The target is a bacterial protein containing a DUF7716 domain, and its sequence here may represent just one domain: MKLRDVLLKSEELDENDVVFAMKPWSLETEAKVVSFAPGDFVPRFLQDDLFEYFLEAPLIADIRSQITDEGGDPEEVLRILLYYAENDAFLQR

Its site spans strands bearing Val18, Tyr53 and Glu56, a stretch from Phe36 to Leu46, and a helix end leading to Asp88. The binder is a nanobody, numbered sequentially rather than by an antibody scheme, and starts as: EVQLVESGGGLVQAGESLRLSCAASGSIARAFLVGWYRQPPGKQREGVAAIIRNGNTNYAESVKGRFAISKANAKNTVYLQMNSLRPEDTAVYYCKVIRGGNSYWGQGTQVTVSS

Predicted complex (target, then binder):
């Protein structure tokens, strides 16, 4: 599954879902969605260096909502999400 | 970048307790995951306990009810309280932090539980 596709369909994510993506990151990299519901064991694949934490679903939703409210289009949302994940900071618009 | 240093390991008898500490050189307050992994002799490293940014704490089934993870954000420190220790808890314990798309590991601290 491509990171682009996961992010474009992010409204379908549950609140406990977390996106992981294969480095180096781009919108075309492979991504996985993992649930971290209460009481779940720490997934074994978190020990795997192939996929790194990208962003969790509530944060993706918050950023998408903010950029959309400021008049940003979907492609701009994707760029800002990628930048935010890489830098722990917003891309200047 | 985060550097992690574990401490508190040692040799103890079965049934005793130990408290592990992991000092981070940078902020862990917004880390996605802070946690403990262990590598038993001759086995693969396995997850023990973690605190996720969404507020959830997660434990391996084998340690549930005996171990407790906590963190002190103001001290940039993660703790693992290990009670009712068993010989099978013998392992090198590693601290892990996931922050900003990167995973950081400590060097590990040895815990040995004799029967």
């Amino acid at each position: 599954m491509k990171l682009r596709d996961v992010l474009l369909k992010s409204e379908e994510l549950d609140e406990n879902d977390v996106v992981f993506a294969m480095k180096p990151w781009s919108l075309e990299t492979e991504a996985k969605v993992v649930s971290f519901a209460p009481g779940d064991f720490v997934p074994r694949f978190l020990q795997d260096d192939l996929f790194e934490y990208f962003l969790e679903a509530p944060l993706i939703a918050d950023i998408r909502s903010q950029i959309t409210d400021e008049g940003g289009d979907p492609e701009e949302v994707l760029r800002i999400l990628l930048y935010y994940a890489e830098n722990d900071a917003f891309l200047q618009r | 970048e985060v550097q992690l240093v574990e401490s508190g390991g040692g040799l103890v008898q079965a049934g005793e307790s130990l408290r592990l500490s992991c000092a981070a050189s940078g902020s862990i307050a917004r880390a996605f995951l802070v946690g403990w992994y262990r590598q038993p002799p001759g086995k693969q490293r396995e997850g023990v306990a973690a605190i996720i940014r969404n507020g959830n704490t997660n434990y391996a089934e084998s340690v549930k009810g005996r171990f407790a993870i906590s963190k002190a954000n103001a001290k940039n420190t993660v703790y693992l309280q290990m009670n009712s220790l068993r010989p099978e808890d013998t392992a090198v314990y590693y601290c892990k932090v996931i922050r900003g798309g990167n995973s950081y590991w400590g060097q590990g601290t040895q815990v040995t539980v004799s029967s």

All structures and binding changes here are computed, not measured. Each step mutates the binder, building on the best design so far, the current lead.

## Step 1

The binder gets tyrosine in place of Asn56, arginine in place of Thr57 and tyrosine in place of Arg99. Asn56 hydrogen-bonds to the target's Phe36 backbone and rests on Pro38; the others contribute little contact. Is a colleague right to expect poorer binding?

Result: Yes, predicted binding falls. The model cannot place this variant reliably, so contacts offer no explanation.

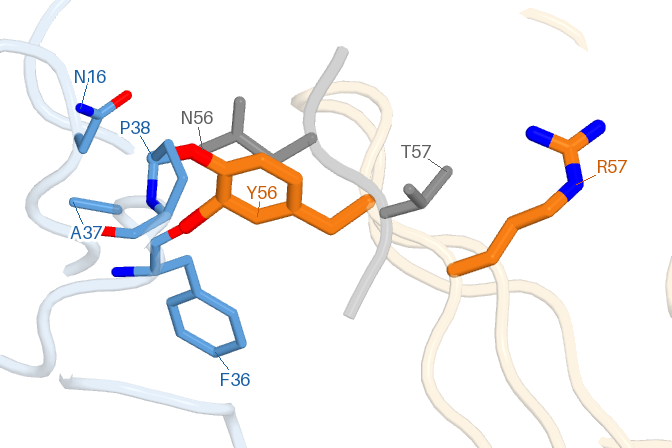
Tyr56 and Arg57 near target Asn16, Phe36 and Pro38, with old side chains gray, new ones orange and target residues blue. Only one of the repeated predictions is pictured each time, with dashes for its possible hydrogen bonds; a bond that most other predictions lack is treated as absent in the text.

## Step 2

Glycine goes in place of Asn58, which hydrogen-bonds to the target's Asp40 backbone and lies against Phe41. Does this help, hurt or leave binding unchanged?

Result: It helps in the prediction, and this becomes the current lead. Gly58 only grazes the target, but binder Ala50 now meets target Phe41, Phe32 meets target Glu56, and Asn56 bonds to target Asn16. Removing the side chain probably lets CDR2 settle closer.

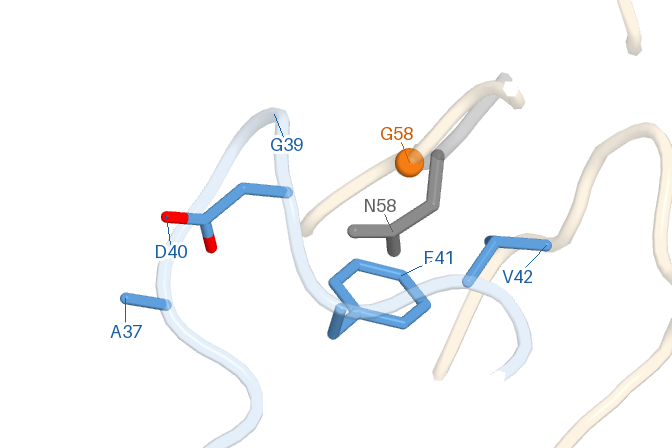
Glycine replacing Asn58, beside target Gly39, Asp40 and Phe41.

## Step 3

Leucine goes in place of Ile52, which contacts target Phe36 and Phe41, and alanine in place of Asn56, which bonds to target Asn16 and Phe36. Might binding be poorer?

Result: Yes, poorer binding is expected. Leu52 keeps its partners, but Ala56 loses the hydrogen bonds and binder Phe32 leaves target Phe36. Neither mutation can be blamed alone.

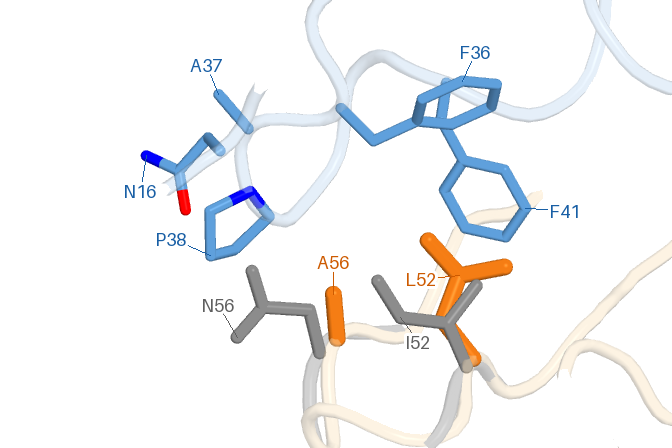
Ala56 and Leu52 near target Asn16, Phe36, Pro38 and Phe41.

## Step 4

Proline goes in place of Ala50, tyrosine in place of Ile98 and alanine in place of Asn102. The originals respectively contact target Phe41, contact Tyr53 and skim Lys23 and Glu52. Does the variant retain, exceed or fall short of the current lead's binding?

Result: It falls far short in the prediction, with no dependable pose. Proline may distort its strand, or tyrosine may be too bulky.

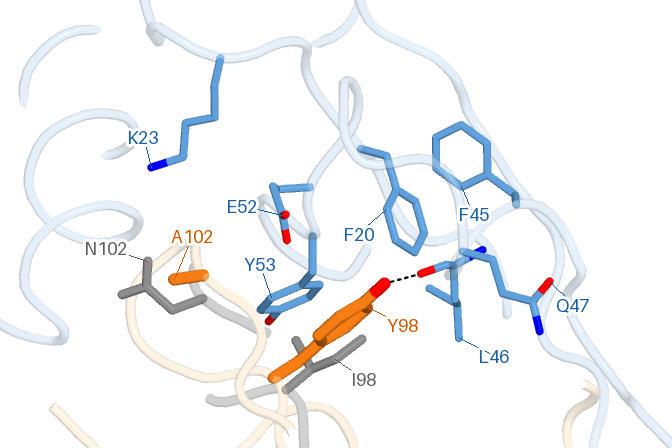
Tyr98 and Ala102 near target Phe20, Lys23, Glu52 and Tyr53.

## Step 5

Valine goes in place of Leu33, arginine in place of Asn56 and proline in place of Gly101. Leu33 brushes target Phe36, Asn56 bonds to Asn16 and Phe36, and Gly101's backbone bonds to Lys23. What is the net effect?

Result: A large predicted loss, and the binder's position is uncertain. Proline's rigidity is one possible cause.

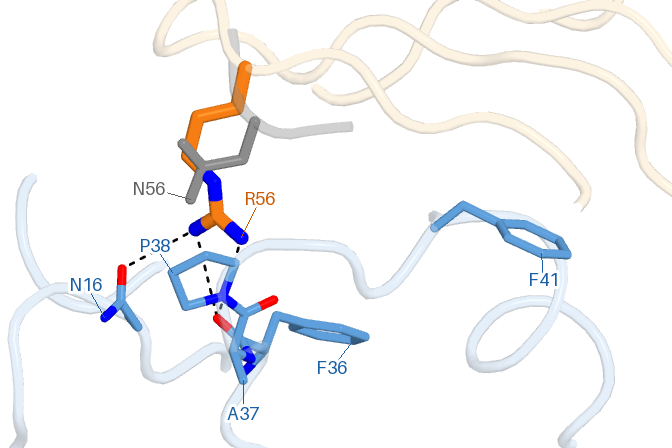
Arg56 near target Asn16, Phe36 and Pro38.

## Step 6

Tryptophan goes in place of Phe32, and leucine in place of both Arg53 and Asn56. Phe32 lies against target Val18, Phe36, Tyr53 and Glu56; Arg53 pairs with Glu56; Asn56 bonds to Asn16 and Phe36. A colleague predicts weaker binding; do you agree?

Result: The model agrees, by a wide margin, and finds no convincing pose. Crowding and lost polar bonds could both contribute.

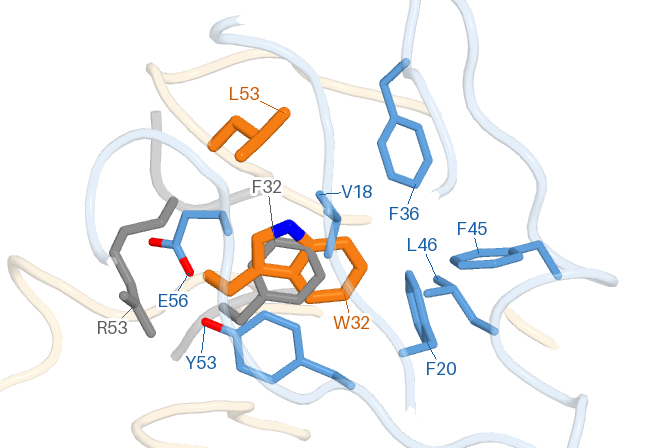
Trp32 and Leu53 near target Val18, Phe36, Tyr53 and Glu56.

## Step 7

Threonine goes in place of Gly58 and valine in place of Tyr59, both lightly touching the target around Gly39. Is this helpful, harmful or neutral?

Result: Harmful, by prediction. The binder shifts, undoing Ala50's contact with target Phe41 and Asn56's bond to target Asn16. Both arrived with Gly58, suggesting that a side chain here interferes.

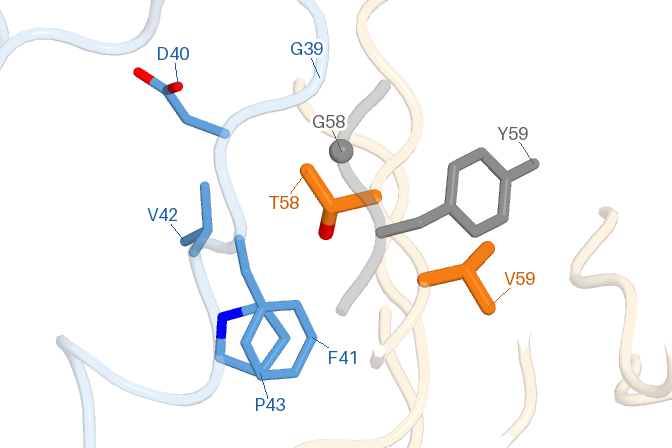
Thr58 and Val59 near target Gly39, Phe41, Val42 and Pro43.

## Step 8

Tyrosine goes in place of Arg53, isoleucine in place of Tyr59 and arginine in place of Gly100. Arg53 pairs with target Glu56, while the others merely brush the target, Gly100 at Ala85. Should we expect poorer binding?

Result: No; predicted binding is similar, and the current lead stays. In a shifted pose, Arg100 lies against target Leu55, Tyr84 and Ala85 and forms salt bridges with Glu56 and Asp88, perhaps making up for Arg53.

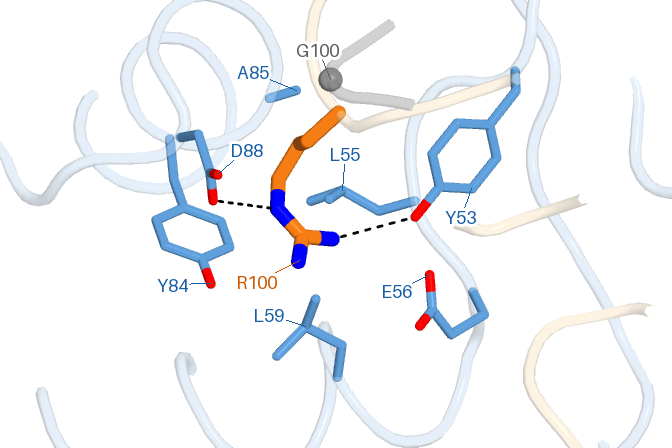
Arg100 among target Tyr53, Leu55, Glu56, Tyr84 and Asp88.

## Step 9

Phenylalanine goes in place of Tyr59, which skims target Gly39 and Val42, and valine in place of Gly100, which skims Ala85. Is the current lead's binding retained, exceeded or missed?

Result: It is exceeded in the prediction, and both mutations carry forward. Val100 nestles against target Leu55, Tyr84, Ala85 and Asp88, and binder Gly101 trades target Lys23 for a backbone bond with Ala85. Filling this largely hydrophobic patch likely matters most, since Phe59's contacts are unchanged.

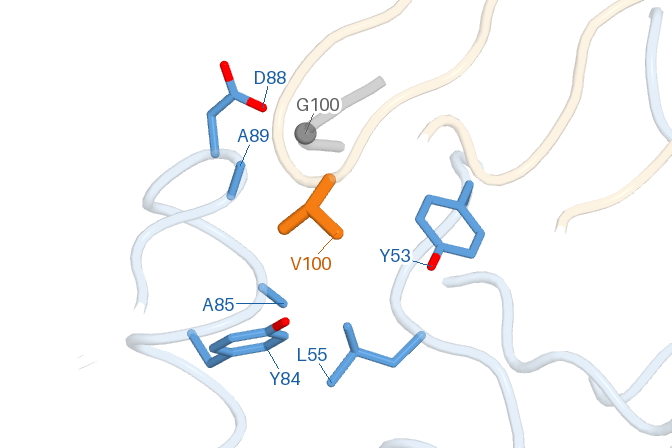
Val100 among target Leu55, Tyr84, Ala85 and Asp88.

## Step 10

Tyrosine goes in place of Arg53, glutamine in place of Asn54 and tryptophan in place of Arg99. Arg53 bonds to target Tyr53 and Glu56, Asn54 bonds to Asn16, and Arg99 grazes Tyr53 and Asp88. What happens to binding overall?

Result: A large net loss is predicted. The polar bonds at binder positions 53 and 54 vanish, and this time no Arg100 is there to pair with target Glu56, which may explain the drop.

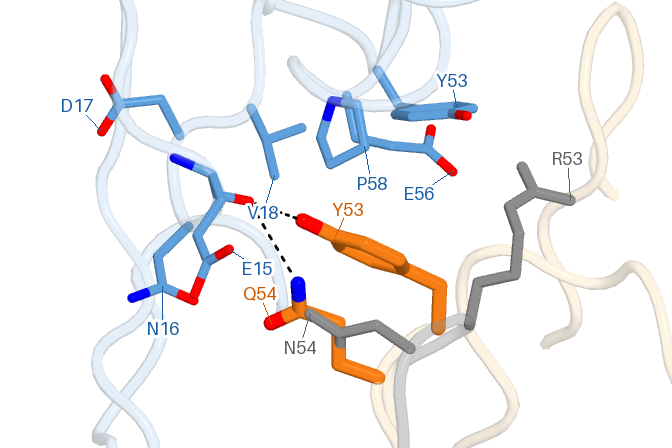
Tyr53 and Gln54 of the binder near target Glu15, Asn16 and Glu56.

## Step 11

Leucine goes in place of Ala50, serine in place of Lys96 and glycine in place of Arg99. These lightly touch target Phe41, Leu46 and Tyr53, respectively. Would a colleague be right to predict weaker binding?

Result: Yes, the computed loss is large. The new residues add little contact, and binder Val100 loses target Tyr84, Ala85 and Asp88, suggesting that CDR3 is displaced.

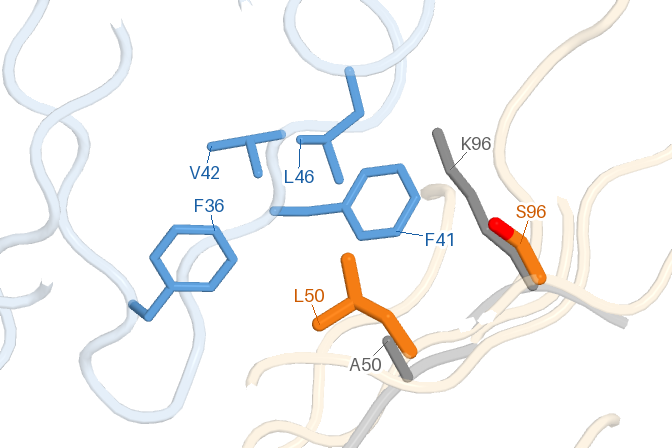
Leu50 and Ser96 near target Phe36, Val42 and Leu46.

## Step 12

Methionine goes in place of Ala50, asparagine in place of Arg99 and leucine in place of Gly101. The first two touch the target faintly; Gly101 bonds to its Ala85 backbone. How would you rate this: helps, hurts or neutral?

Result: It hurts predicted binding badly. Met50 reaches target Phe36, Phe41 and Leu46, but the Ala85 bond disappears and binder Val100 leaves target Tyr84 and Ala85. Those losses apparently outweigh the added packing.

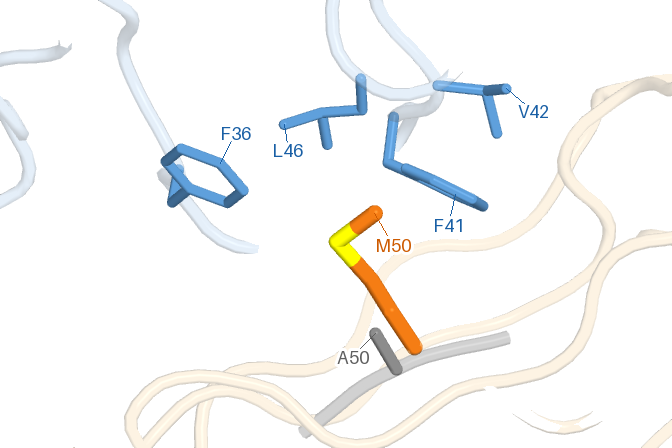
Met50 among target Phe36, Phe41 and Leu46.

## Step 13

Alanine goes in place of Asn56, isoleucine in place of Phe59 and tyrosine in place of Arg99. Asn56 bonds to target Asn16 and Phe36; the others make glancing contacts. Might this variant bind more poorly?

Result: No; it is predicted to bind better and becomes the current lead. The new side chains hardly touch the target, but binder Arg30 regains its starting salt bridge with target Asp88. That may help, though the contacts do not show which mutation is responsible.

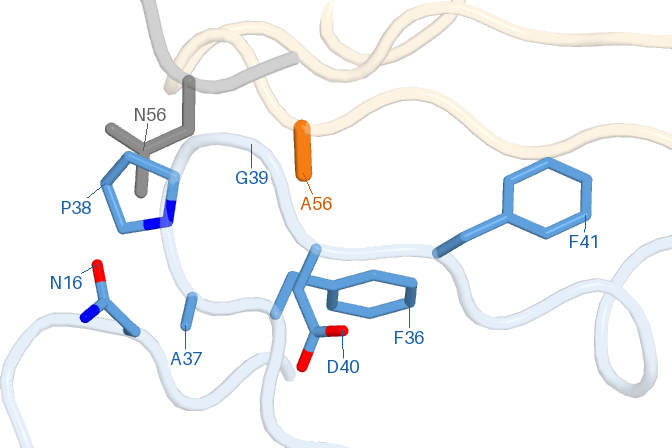
Ala56 near target Phe36, Ala37 and Pro38.

## Step 14

Isoleucine goes in place of both Arg53 and Val100, and alanine in place of Gly58. Arg53 bonds to target Tyr53 and Glu56, Val100 fills the patch by Tyr84, and Gly58 grazes Phe41. Does binding match, exceed or fall short of the current lead's?

Result: Predicted binding falls far short. Ile100 keeps valine's contacts, so the likelier causes are the lost Arg53 bonds or Ala58 pressing on target Val42.

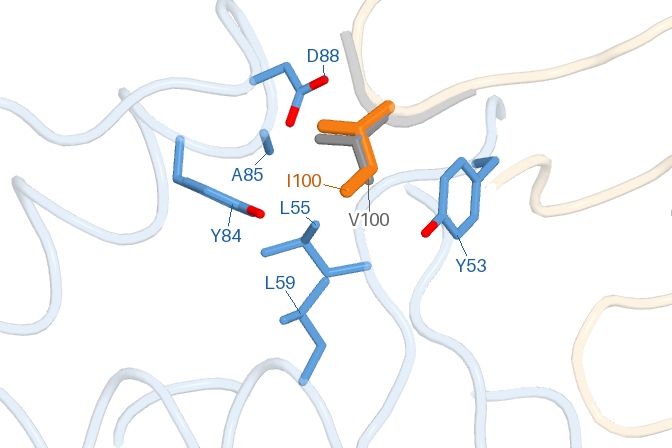
Ile100 among target Tyr53, Leu55, Tyr84 and Ala85.

## Step 15

Lysine goes in place of Ile52, aspartate in place of Gly58 and serine in place of Val100. These respectively contact target Phe36, graze Phe41 and fill the Tyr84 patch. What is the net effect?

Result: A large predicted loss. Asp58 gains hydrogen bonds to the target's backbone, but the pose moves, Ser100 abandons most of the patch, and binder Asn54 loses its bonds. The new polar contacts seem poor compensation.

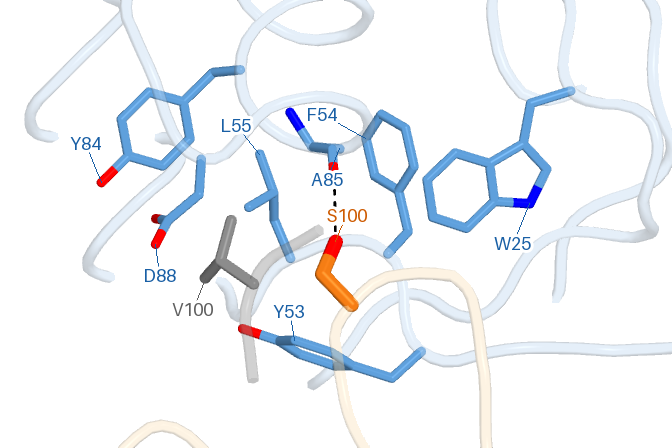
Ser100 near target Tyr53, Leu55, Tyr84 and Ala85.

## Step 16

Isoleucine goes in place of Leu33, tyrosine in place of Thr57 and glutamine in place of Gly101. These respectively contact target Phe45, brush Asp40 and Phe41, and bond to Ala85. Is a colleague's forecast of poorer binding sound?

Result: Yes, predicted binding is much poorer. Without a trustworthy pose, the cause stays open.

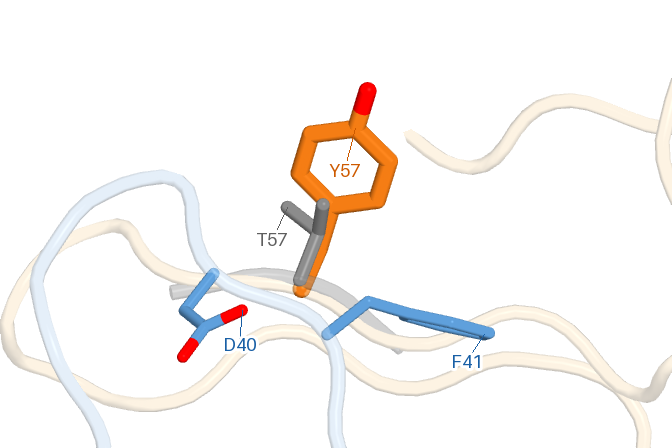
Tyr57 near target Asp40 and Phe41, with the variant overlaid on the earlier design's pose.

## Step 17

Glutamate goes in place of Arg53, which hydrogen-bonds to target Tyr53 and forms a salt bridge with Glu56. Does this help, hurt or do neither?

Result: It hurts greatly in the prediction, leaving no reliable pose. This lone mutation probably turns attraction to the target's Glu56 into repulsion.

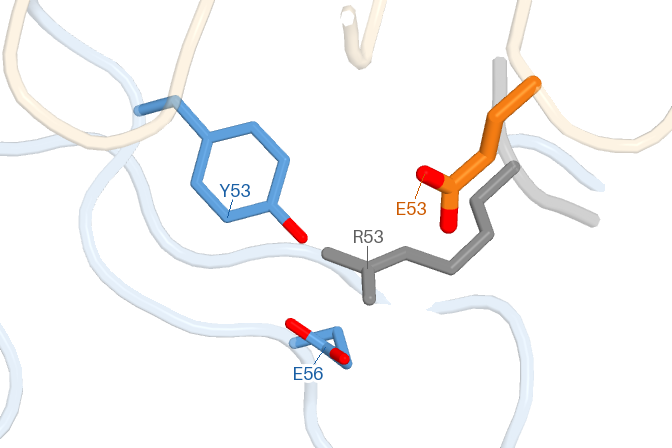
Glu53 of the binder near target Tyr53 and Glu56.

## Step 18

Aspartate goes in place of Arg53, partner of target Tyr53 and Glu56, and phenylalanine in place of Ile98, which rests on target Tyr53. Might binding suffer?

Result: Yes, much poorer binding is expected. The binder shifts, Asp53 holds no lasting contact, and Phe98 meets target Phe20 and Leu46 instead. Charge repulsion is again plausible.

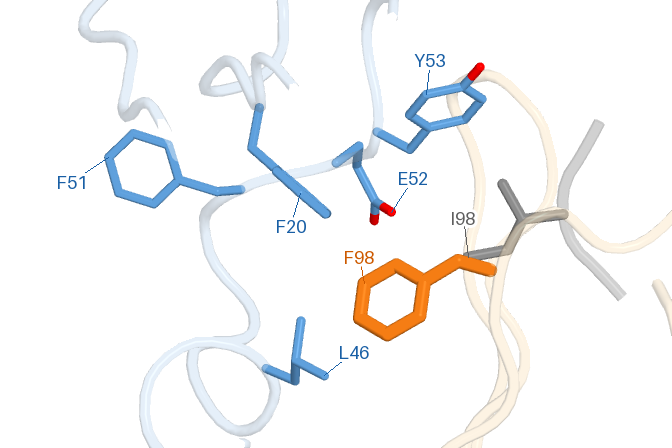
Phe98 near target Phe20, Leu46 and Tyr53.

## Step 19

Proline goes in place of Gly101, whose backbone bonds to that of target Ala85. Does the variant retain, exceed or fall short of the current lead's binding?

Result: It falls far short in the prediction and cannot be positioned reliably. Proline lacks a backbone NH and restricts the loop; since leucine and glutamine here also accompany losses, glycine's small size and flexibility probably matter.

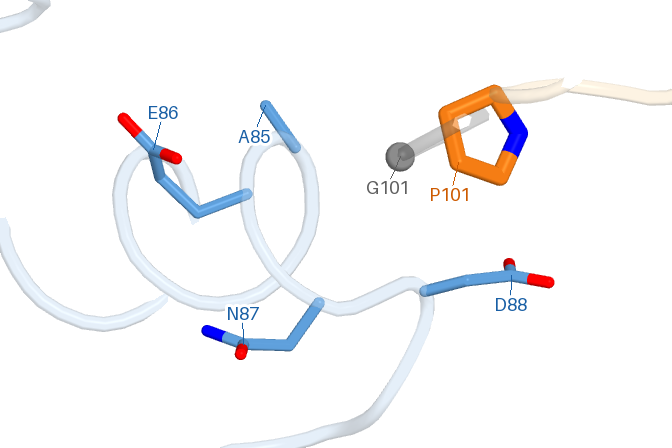
Pro101 near target Ala85, Glu86 and Asp88.

## What the target wants

The best design comes from step 13, with Ala56, Gly58, Ile59, Tyr99 and Val100. It has a confidently modelled interface and far better predicted binding than the start: EVQLVESGGGLVQAGESLRLSCAASGSIARAFLVGWYRQPPGKQREGVAAIIRNGATGIAESVKGRFAISKANAKNTVYLQMNSLRPEDTAVYYCKVIYVGNSYWGQGTQVTVSS

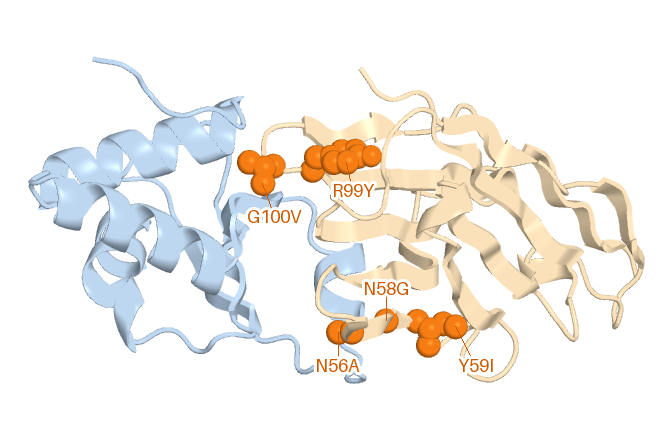
The final complex, with the target pale blue, the binder pale orange and side chains that differ from the start as orange spheres.

The predictions favor a compact hydrophobic residue at binder position 100, against target Leu55, Tyr84 and Ala85, followed by glycine at 101 for the backbone bond to Ala85. They also favor glycine at 58 and positive charge facing the target's acids: Arg53 at Glu56 and Arg30 at Asp88.

The preferred design keeps binder Phe32 and Ile98 on target Tyr53, Leu33 on target Phe45, Ile52 on target Phe36, and Asn54 bonded to target Asn16 and Phe36, although none of these is tested alone. Binder positions 56, 59 and 99 end with little direct contact.

The clearest things to avoid are negative charge at binder position 53 and proline at 101. Larger residues at 50 and side chains restored at 58 also accompany predicted losses, though always alongside other mutations. Extra contacts appear to be worth little when they disturb the rest of the interface.